# Shaping a minibinder against a bacterial anti-sigma factor antagonist

The binder covers a mostly helical surface on its target, a bacterial anti-sigma factor antagonist, where leucines and alanines lie among serines and positively charged arginines.

Target sequence: MPVTCKEEARRLTALVDGELDHHGAKAVMEELDRRIDQAQPRQLTLDLSGLSFTDSSGIAVLLRAQRRMAQVQGAMTVVNTPPQAGRVFQAAGLERLIRFE

Starting binder, 82 residues: NKLLSEMNDDEVKEFARDAVKTEAELGGELVPDSSFVVFFKKAVKEEEKKGEDPALLINFKKALKYYKKEFKKLLAAEEAAQ

The two are predicted to dock like this:
């Protein structure tokens, strides 16, 4: 499983492991959609500490997760972004609206 | 990775085209207000308020414009193929 989720008190933490390429991104988004629908969390923490590689697929995941959290009136924070992924996200300007810690 | 703020017009078109293709490949819903559109609409509004990076603002607007245009082309091509 490329994503592991923990939930506590309306807080959902998703640990992404491996690659956020075409296949990995699809799997992550399917699981996130399911968990967000079930939990209706007030906070999603997307932990990228296990991410080894990403491309435009990772951008799509972050944008979709951000929108899903807005739809349930919650917030999203991305933590532990590795340098390669950070360059991809920064290039697209995601930090202008997505919180990275 | 070239920053969006540093892209010329053709590079922004390619960025937007890649985003449309990526969304289609991931099996996302090809709807007018996709996550890309929602994000970049908000990004334009926030950057207009801040006024900190004019080149970025211009290219946020272009990315949004080109994404919508490429999205319409994809839908038209799919309808023609039926």
């Amino acid at each position: 499983m490329p994503v592991t989720c923990k939930e506590e008190a309306r807080r959902l933490t998703a640990l992404v492991d491996g690659e956020l390429d075409h296949h990995g991104a699809k799997a992550v988004m399917e699981e996130l959609d399911r968990r967000i629908d079930q939990a209706q969390p007030r906070q999603l923490t997307l932990d990228l500490s296990g991410l080894s590689f990403t491309d435009s697929s990772g951008i799509a995941v972050l944008l979709r997760a951000q929108r899903r959290m807005a739809q349930v009136q919650g917030a999203m924070t991305v933590v532990n972004t590795p340098p390669q992924a950070g360059r991809v996200f920064q290039a697209a300007g995601l930090e202008r609206l997505i919180r990275f810690e | 990775n070239k920053l969006l703020s540093e892209m010329n017009d053709d590079e922004v078109k390619e960025f937007a085209r890649d985003a449309v293709k990526t969304e289609a490949e991931l099996g996302g819903e090809l709807v007018p207000d996709s996550s890309f559109v929602v994000f970049f609409k908000k990004a334009v509004k926030e950057e207009e308020k801040k006024g900190e990076d004019p080149a970025l603002l211009i290219n946020f607007k272009k990315a949004l414009k080109y994404y919508k245009k490429e999205f319409k082309k994809l839908l038209a091509a799919e309808e023609a193929a039926q």

Every structure here is computed rather than measured, and every outcome rests on a model's assessment of the predicted interface. Each variant is made from the best design so far, the incumbent, and its changes are kept only if it does better. Residues belong to the binder unless marked as the target's.

## The N-terminal loop and the first two helices

Does changing Leu3 and Leu4 to Phe impair binding?

Prediction: Yes, severely. In the starting loop, Leu3 rests against target Gln90, and Leu4 shares a backbone hydrogen bond with target Ala91. The rings may be too bulky here, but the variant cannot be placed reliably on the target.

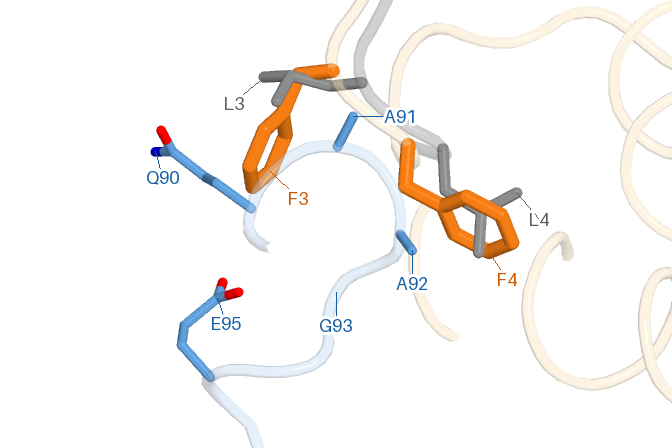
Leu3 and Leu4 to Phe near target Gln90 and Ala91, with old side chains gray, new ones orange and target residues blue. The close-ups each come from a single predicted structure, whose polar contacts are dashed; the discussion ignores those that don't recur across predictions.

For Asn1 to Arg with Glu47 to Met, which way does binding move?

Prediction: Sharply downward. Asn1 originally touches target Arg87 and Val88, while Glu47 in helix 2 forms a salt bridge with target Arg96. The variant's placement is uncertain, but adding positive charge and removing negative charge near arginines could both hurt.

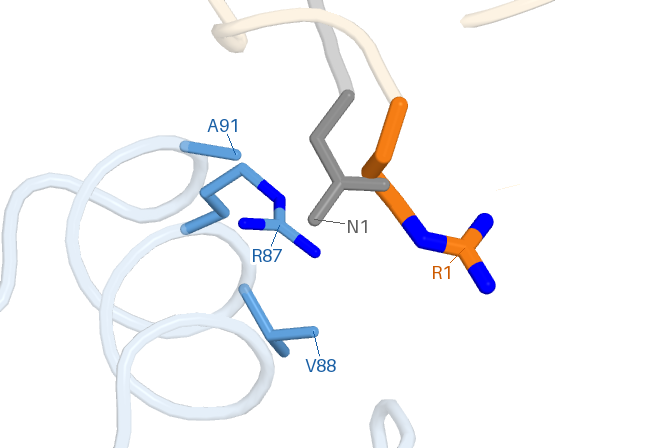
Asn1 to Arg beside target Arg87 and Val88.

What happens to binding with Glu14 to Ala, Leu26 to Ile and Ser35 to Asp?

Prediction: It likely goes up, and all three changes enter the incumbent. Ser35 lies against target Leu63 and Arg67; Asp keeps the leucine contact and forms salt bridges with target Arg64 and Arg67. In helix 1, Ile26 still meets target His22 and Ala25 but trades target Lys26 for Met29 and Ala60. Nearby, Phe36 gains target Ile59 and Ala60, while position 14 has no lasting contact either way. Charge pairing and hydrophobic fit may both contribute.

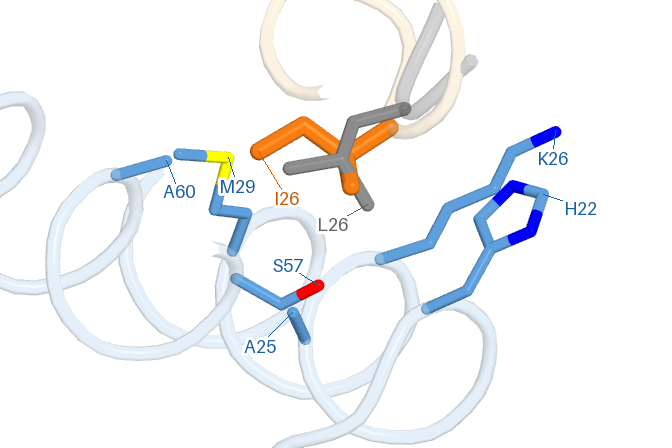
Leu26 to Ile among target His22, Ala25, Lys26, Met29 and Ala60.

Does the variant with Asn1 to Arg, Leu3 to Ile and Glu47 to Pro bind less well than the incumbent?

Prediction: Yes, far less well. The original residues meet target Arg87, Gln90 and Arg96, respectively, and no dependable arrangement emerges for their replacements. Proline cannot form Glu47's salt bridge and may also disrupt helix 2.

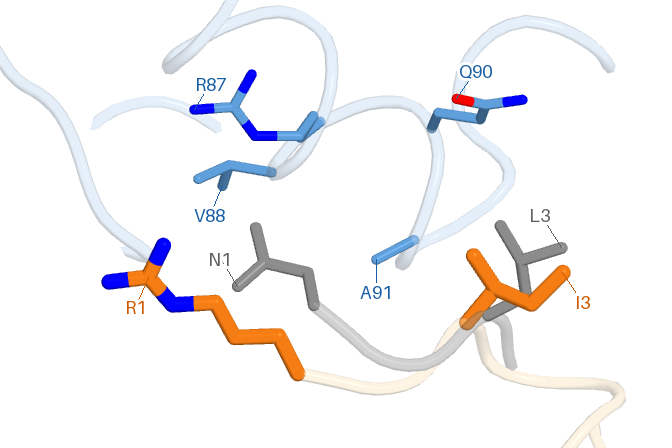
Asn1 to Arg and Leu3 to Ile near target Arg87, Val88 and Gln90.

In which direction do Glu25 to Asp and Glu47 to Lys push binding?

Prediction: Steeply downward. Position 25 moves from target His22 to Lys26. Lys47 loses the salt bridge to target Arg96, which plausibly repels it. The binder shifts, and its N-terminal loop gives up contacts with target Arg87, Gln90 and Ala91.

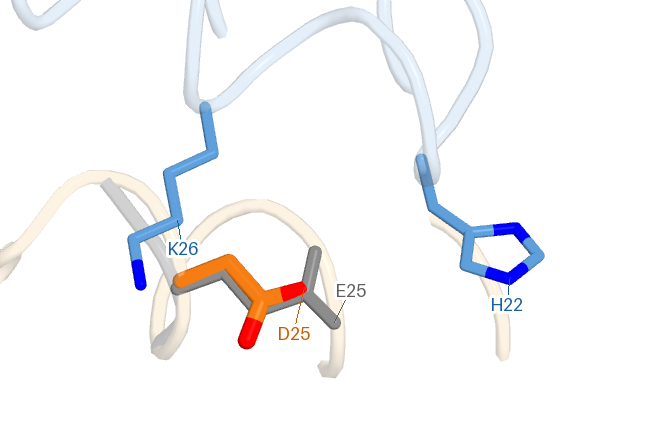
Glu25 to Asp with target His22 and Lys26.

## The helical face and its neighbouring loops

Do Asp35 to Ser, Phe60 to Tyr and Leu74 to Ala loosen the binder's hold?

Prediction: Yes, greatly. Neutral Ser35 keeps target Leu63 but loses the bridges to target Arg64 and Arg67, a likely cost. In helix 3, Tyr60 stays against target Arg96 and adds a hydrogen bond to the backbone of target Ala92. Position 74 has no steady contact, so any effect there is probably indirect.

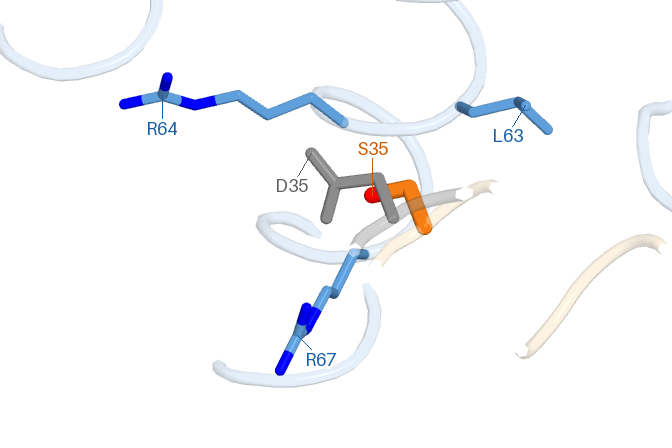
Asp35 to Ser facing target Leu63, Arg64 and Arg67.

Do Leu4 to Phe, Phe39 to Asn and Phe60 to Val impair binding?

Prediction: Yes, severely. Phe39 sits against target Leu63, Leu94 and Leu97, a greasy patch that should suit small, polar Asn poorly. Val60 offers less surface than the ring lying against target Arg96, and Phe4 enlarges the loop. The modelled complex is too uncertain to confirm these explanations.

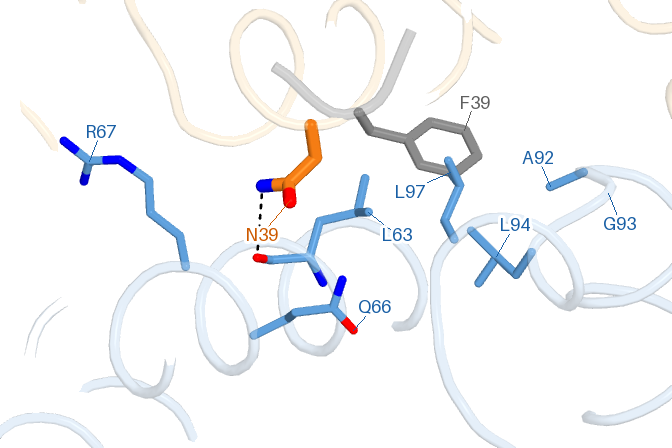
Phe39 to Asn near target Leu63, Leu94 and Leu97.

For Lys2 to Phe with Leu56 to Gln, what is the direction of any change in binding?

Prediction: Far downward. Lys2 only grazes target Ala91, whereas Phe settles against it and target Arg87. In helix 3, polar Gln56 loses leucine's contact with target Arg96. The binder repositions and sheds the loop contacts of Asn1, Leu3 and Leu4 noted earlier, which may outweigh what the ring adds.

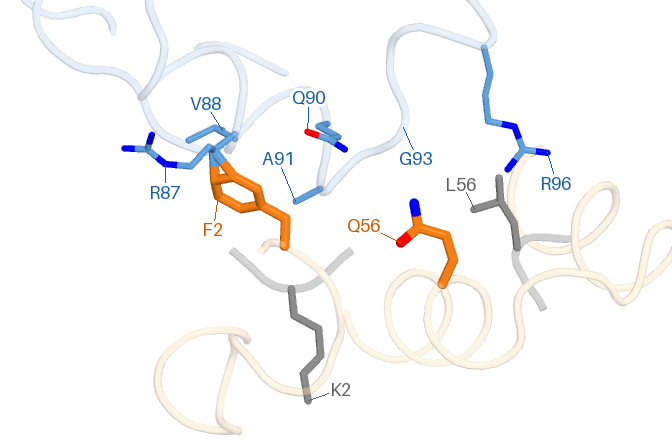
Lys2 to Phe and Leu56 to Gln with target Arg87, Ala91 and Arg96.

What becomes of binding with Asp18 to Glu and Asp35 to Ile?

Prediction: It likely goes down. Asp18 in helix 1 hydrogen-bonds to target Ser56, which the longer Glu merely brushes. Ile35 still touches target Leu63 and Arg64 but cannot form salt bridges. Either polar loss could matter.

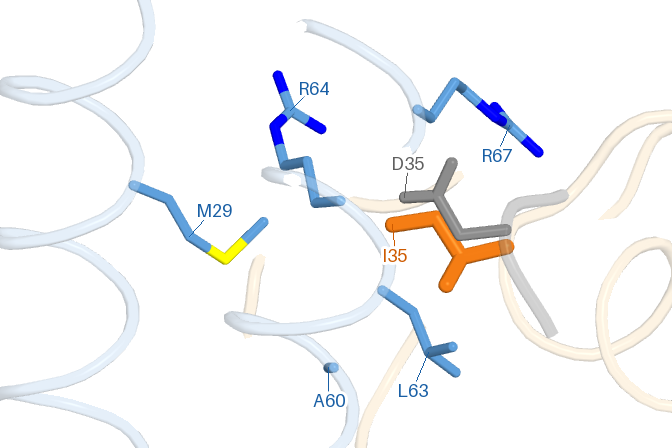
Asp35 to Ile beside target Leu63, Arg64 and Arg67.

Does the variant with Ile26 to Val and Glu47 to Asp bind less well than the incumbent?

Prediction: Yes, much less well. The smaller Val26 touches target Ala25, Ser57 and Ala60 but no longer reaches target His22 or Met29. Asp47 keeps the bridge to target Arg96, yet Asp53 loses its own. Side-chain length may count at either site, even with the chemistry preserved.

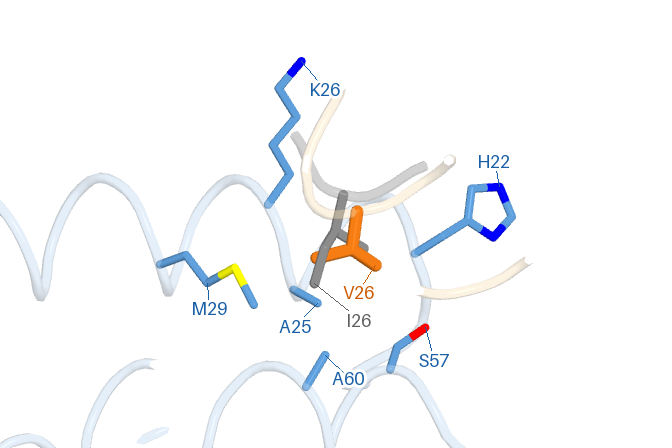
Ile26 to Val among target His22, Ala25, Met29, Ser57 and Ala60.

Which way do Asp35 to Glu and Glu47 to Asn push binding?

Prediction: Strongly downward. Glu35 retains the bridge to target Arg67 but loses the one to target Arg64, along with its contact with target Leu63. Uncharged Asn47 scarcely reaches target Arg96. Poorer charge pairing at both sites is a plausible cause.

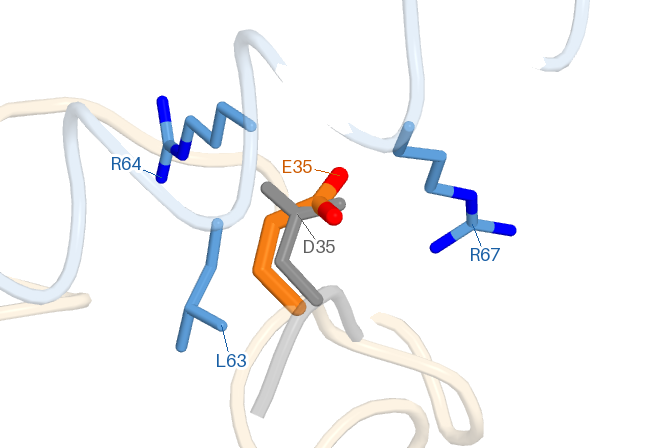
Asp35 to Glu with target Leu63, Arg64 and Arg67.

## Along helix 2 and around the rim

Do Lys42 to Gln and Glu46 to Arg reduce the binder's hold?

Prediction: No, the hold becomes firmer, and both changes join the incumbent. Both positions touch target Leu97 before and after. Arg46 also lies along target Arg96 and hydrogen-bonds to its backbone, which may outweigh bringing like charges together. Removing the charge of Lys42 could help too.

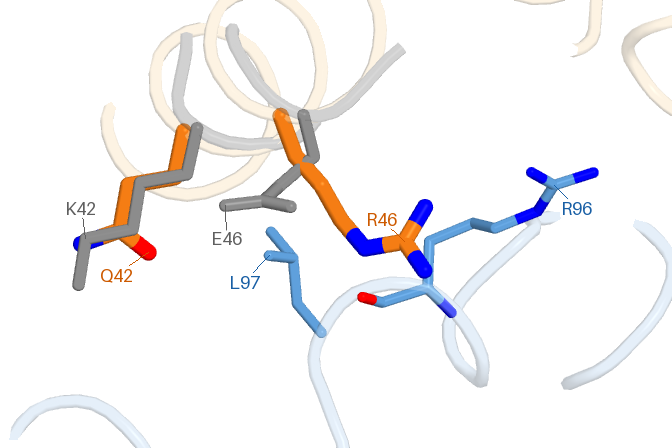
Glu46 to Arg and Lys42 to Gln beside target Arg96 and Leu97.

Do Asn1 to Gln, Ser34 to Thr and Ala55 to Pro impair binding?

Prediction: No, binding stays about the same, and the incumbent stands. Gln1 keeps target Arg87 and adds target Val88. Position 34 still only skims target Arg67, and position 55 still lacks a steady partner, so the interface changes little.

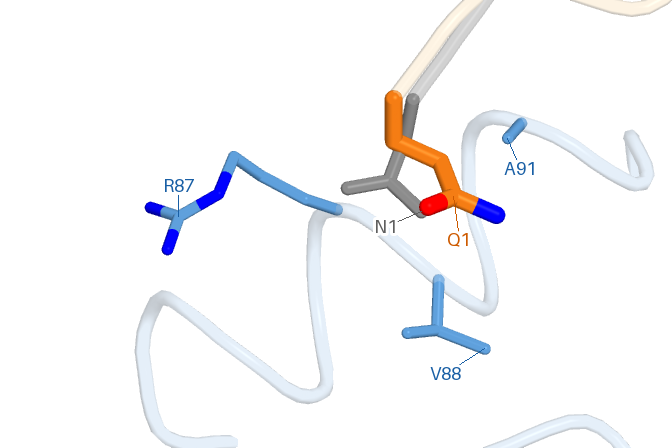
Asn1 to Gln near target Arg87 and Val88.

For Val38 to Ile, Ala55 to Pro and Leu75 to Lys, which way does binding move?

Prediction: Sharply downward. Ile38 loses valine's contact with target Arg67, and the binder shifts, disturbing its N-terminal loop contacts. Positions 55 and 75 have no steady target contact before or after. Pro55 is tolerated in the previous variant, which points toward extra bulk at 38 or an effect of Lys75 on the fold.

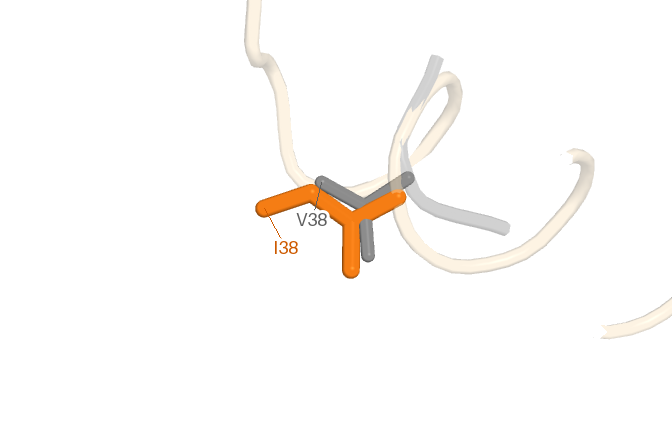
Val38 to Ile, with no target residue near enough to draw.

## Helix 1 and the start of helix 2

What happens to binding with Leu4 to Phe, Asp18 to Asn and Ser34 to Trp?

Prediction: It likely falls a long way. Asn18 keeps a hydrogen bond to target Ser56 and adds one to target Ser57. However, the binder sits differently, Phe4 loses the backbone bond to target Ala91, and Trp34 loses serine's faint contact with target Arg67. Every variant carrying Phe4 fares badly, though none isolates it.

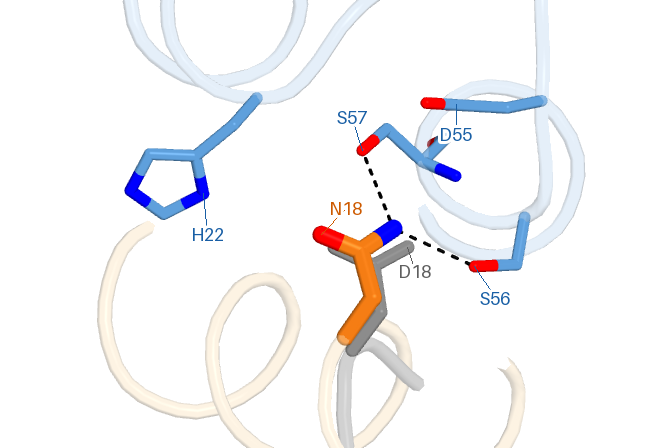
Asp18 to Asn near target Asp55, Ser56 and Ser57.

Does the variant with Lys2 to Trp and Phe36 to Tyr bind less well than the incumbent?

Prediction: Yes, far less well. Trp2, like Lys, hardly meets target Ala91. Tyr36 keeps the ring's contacts with target Ile59, Ala60 and Leu63 and adds a hydrogen bond to the backbone of target Ser56. Ile26 loses target Ser57 and Arg46 loses target Leu97, but the contacts do not readily explain so large a drop.

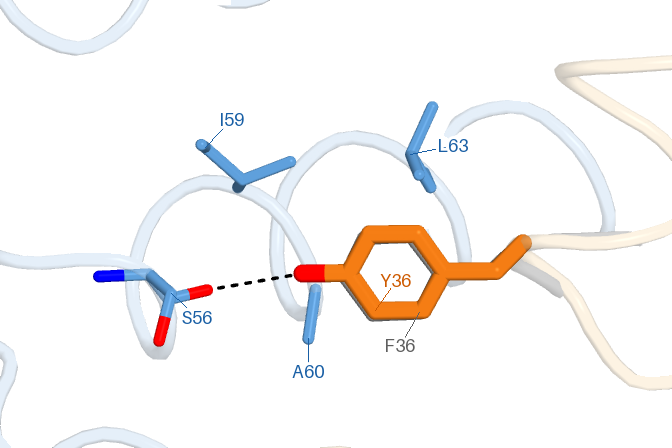
Phe36 to Tyr among target Ser56, Ile59, Ala60 and Leu63.

In which direction do Lys13 to Glu, Asp35 to Ser and Arg46 to Glu push binding?

Prediction: Downward. Ser35 touches target Leu63 and Arg64 but forfeits the salt bridges. Glu46 loses the backbone bond to target Arg96 and only grazes target Leu97. Position 13 makes no steady contact, so the two reversions are the likelier causes.

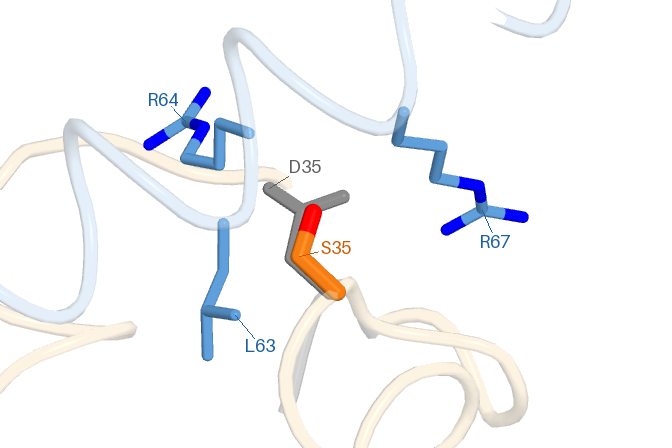
Asp35 to Ser beside target Leu63, Arg64 and Arg67.

## The whole interface

The best design carries Glu14 to Ala, Leu26 to Ile, Ser35 to Asp, Lys42 to Gln and Glu46 to Arg. Its interface is modelled confidently, and it is predicted to bind far better than the start.

Final sequence: NKLLSEMNDDEVKAFARDAVKTEAEIGGELVPDSDFVVFFKQAVKREEKKGEDPALLINFKKALKYYKKEFKKLLAAEEAAQ

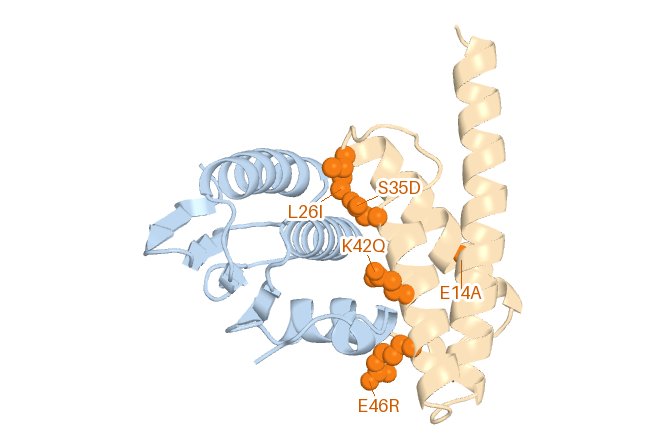
The final complex, with the target pale blue, the binder pale orange and the changed side chains as orange spheres.

The predictions favor a hydrophobic centre: Phe36 and Phe39 against the patch around target Leu63, and Ile26 reaching target Met29. Around it, they favor acids of the right length, with Asp35 pairing with target Arg64 and Arg67, and Glu47 and Asp53 with target Arg96. Leu56 and Phe60 flank that arginine, and the long Arg46, accompanied by neutral Gln42, reaches its backbone. Short polar side chains, Asp18 and Thr22, hydrogen-bond to target Ser56, while the backbone of Leu4 ties the loop to target Ala91.

Because every variant combines changes, the cautions are inferences. The predictions argue against replacing Asp35 or Glu47, even with the other acid, against aromatic rings in the N-terminal loop, and against more polar side chains at 36, 39 or 56. An added hydrogen bond is no guarantee of better predicted binding when established contacts are lost alongside it.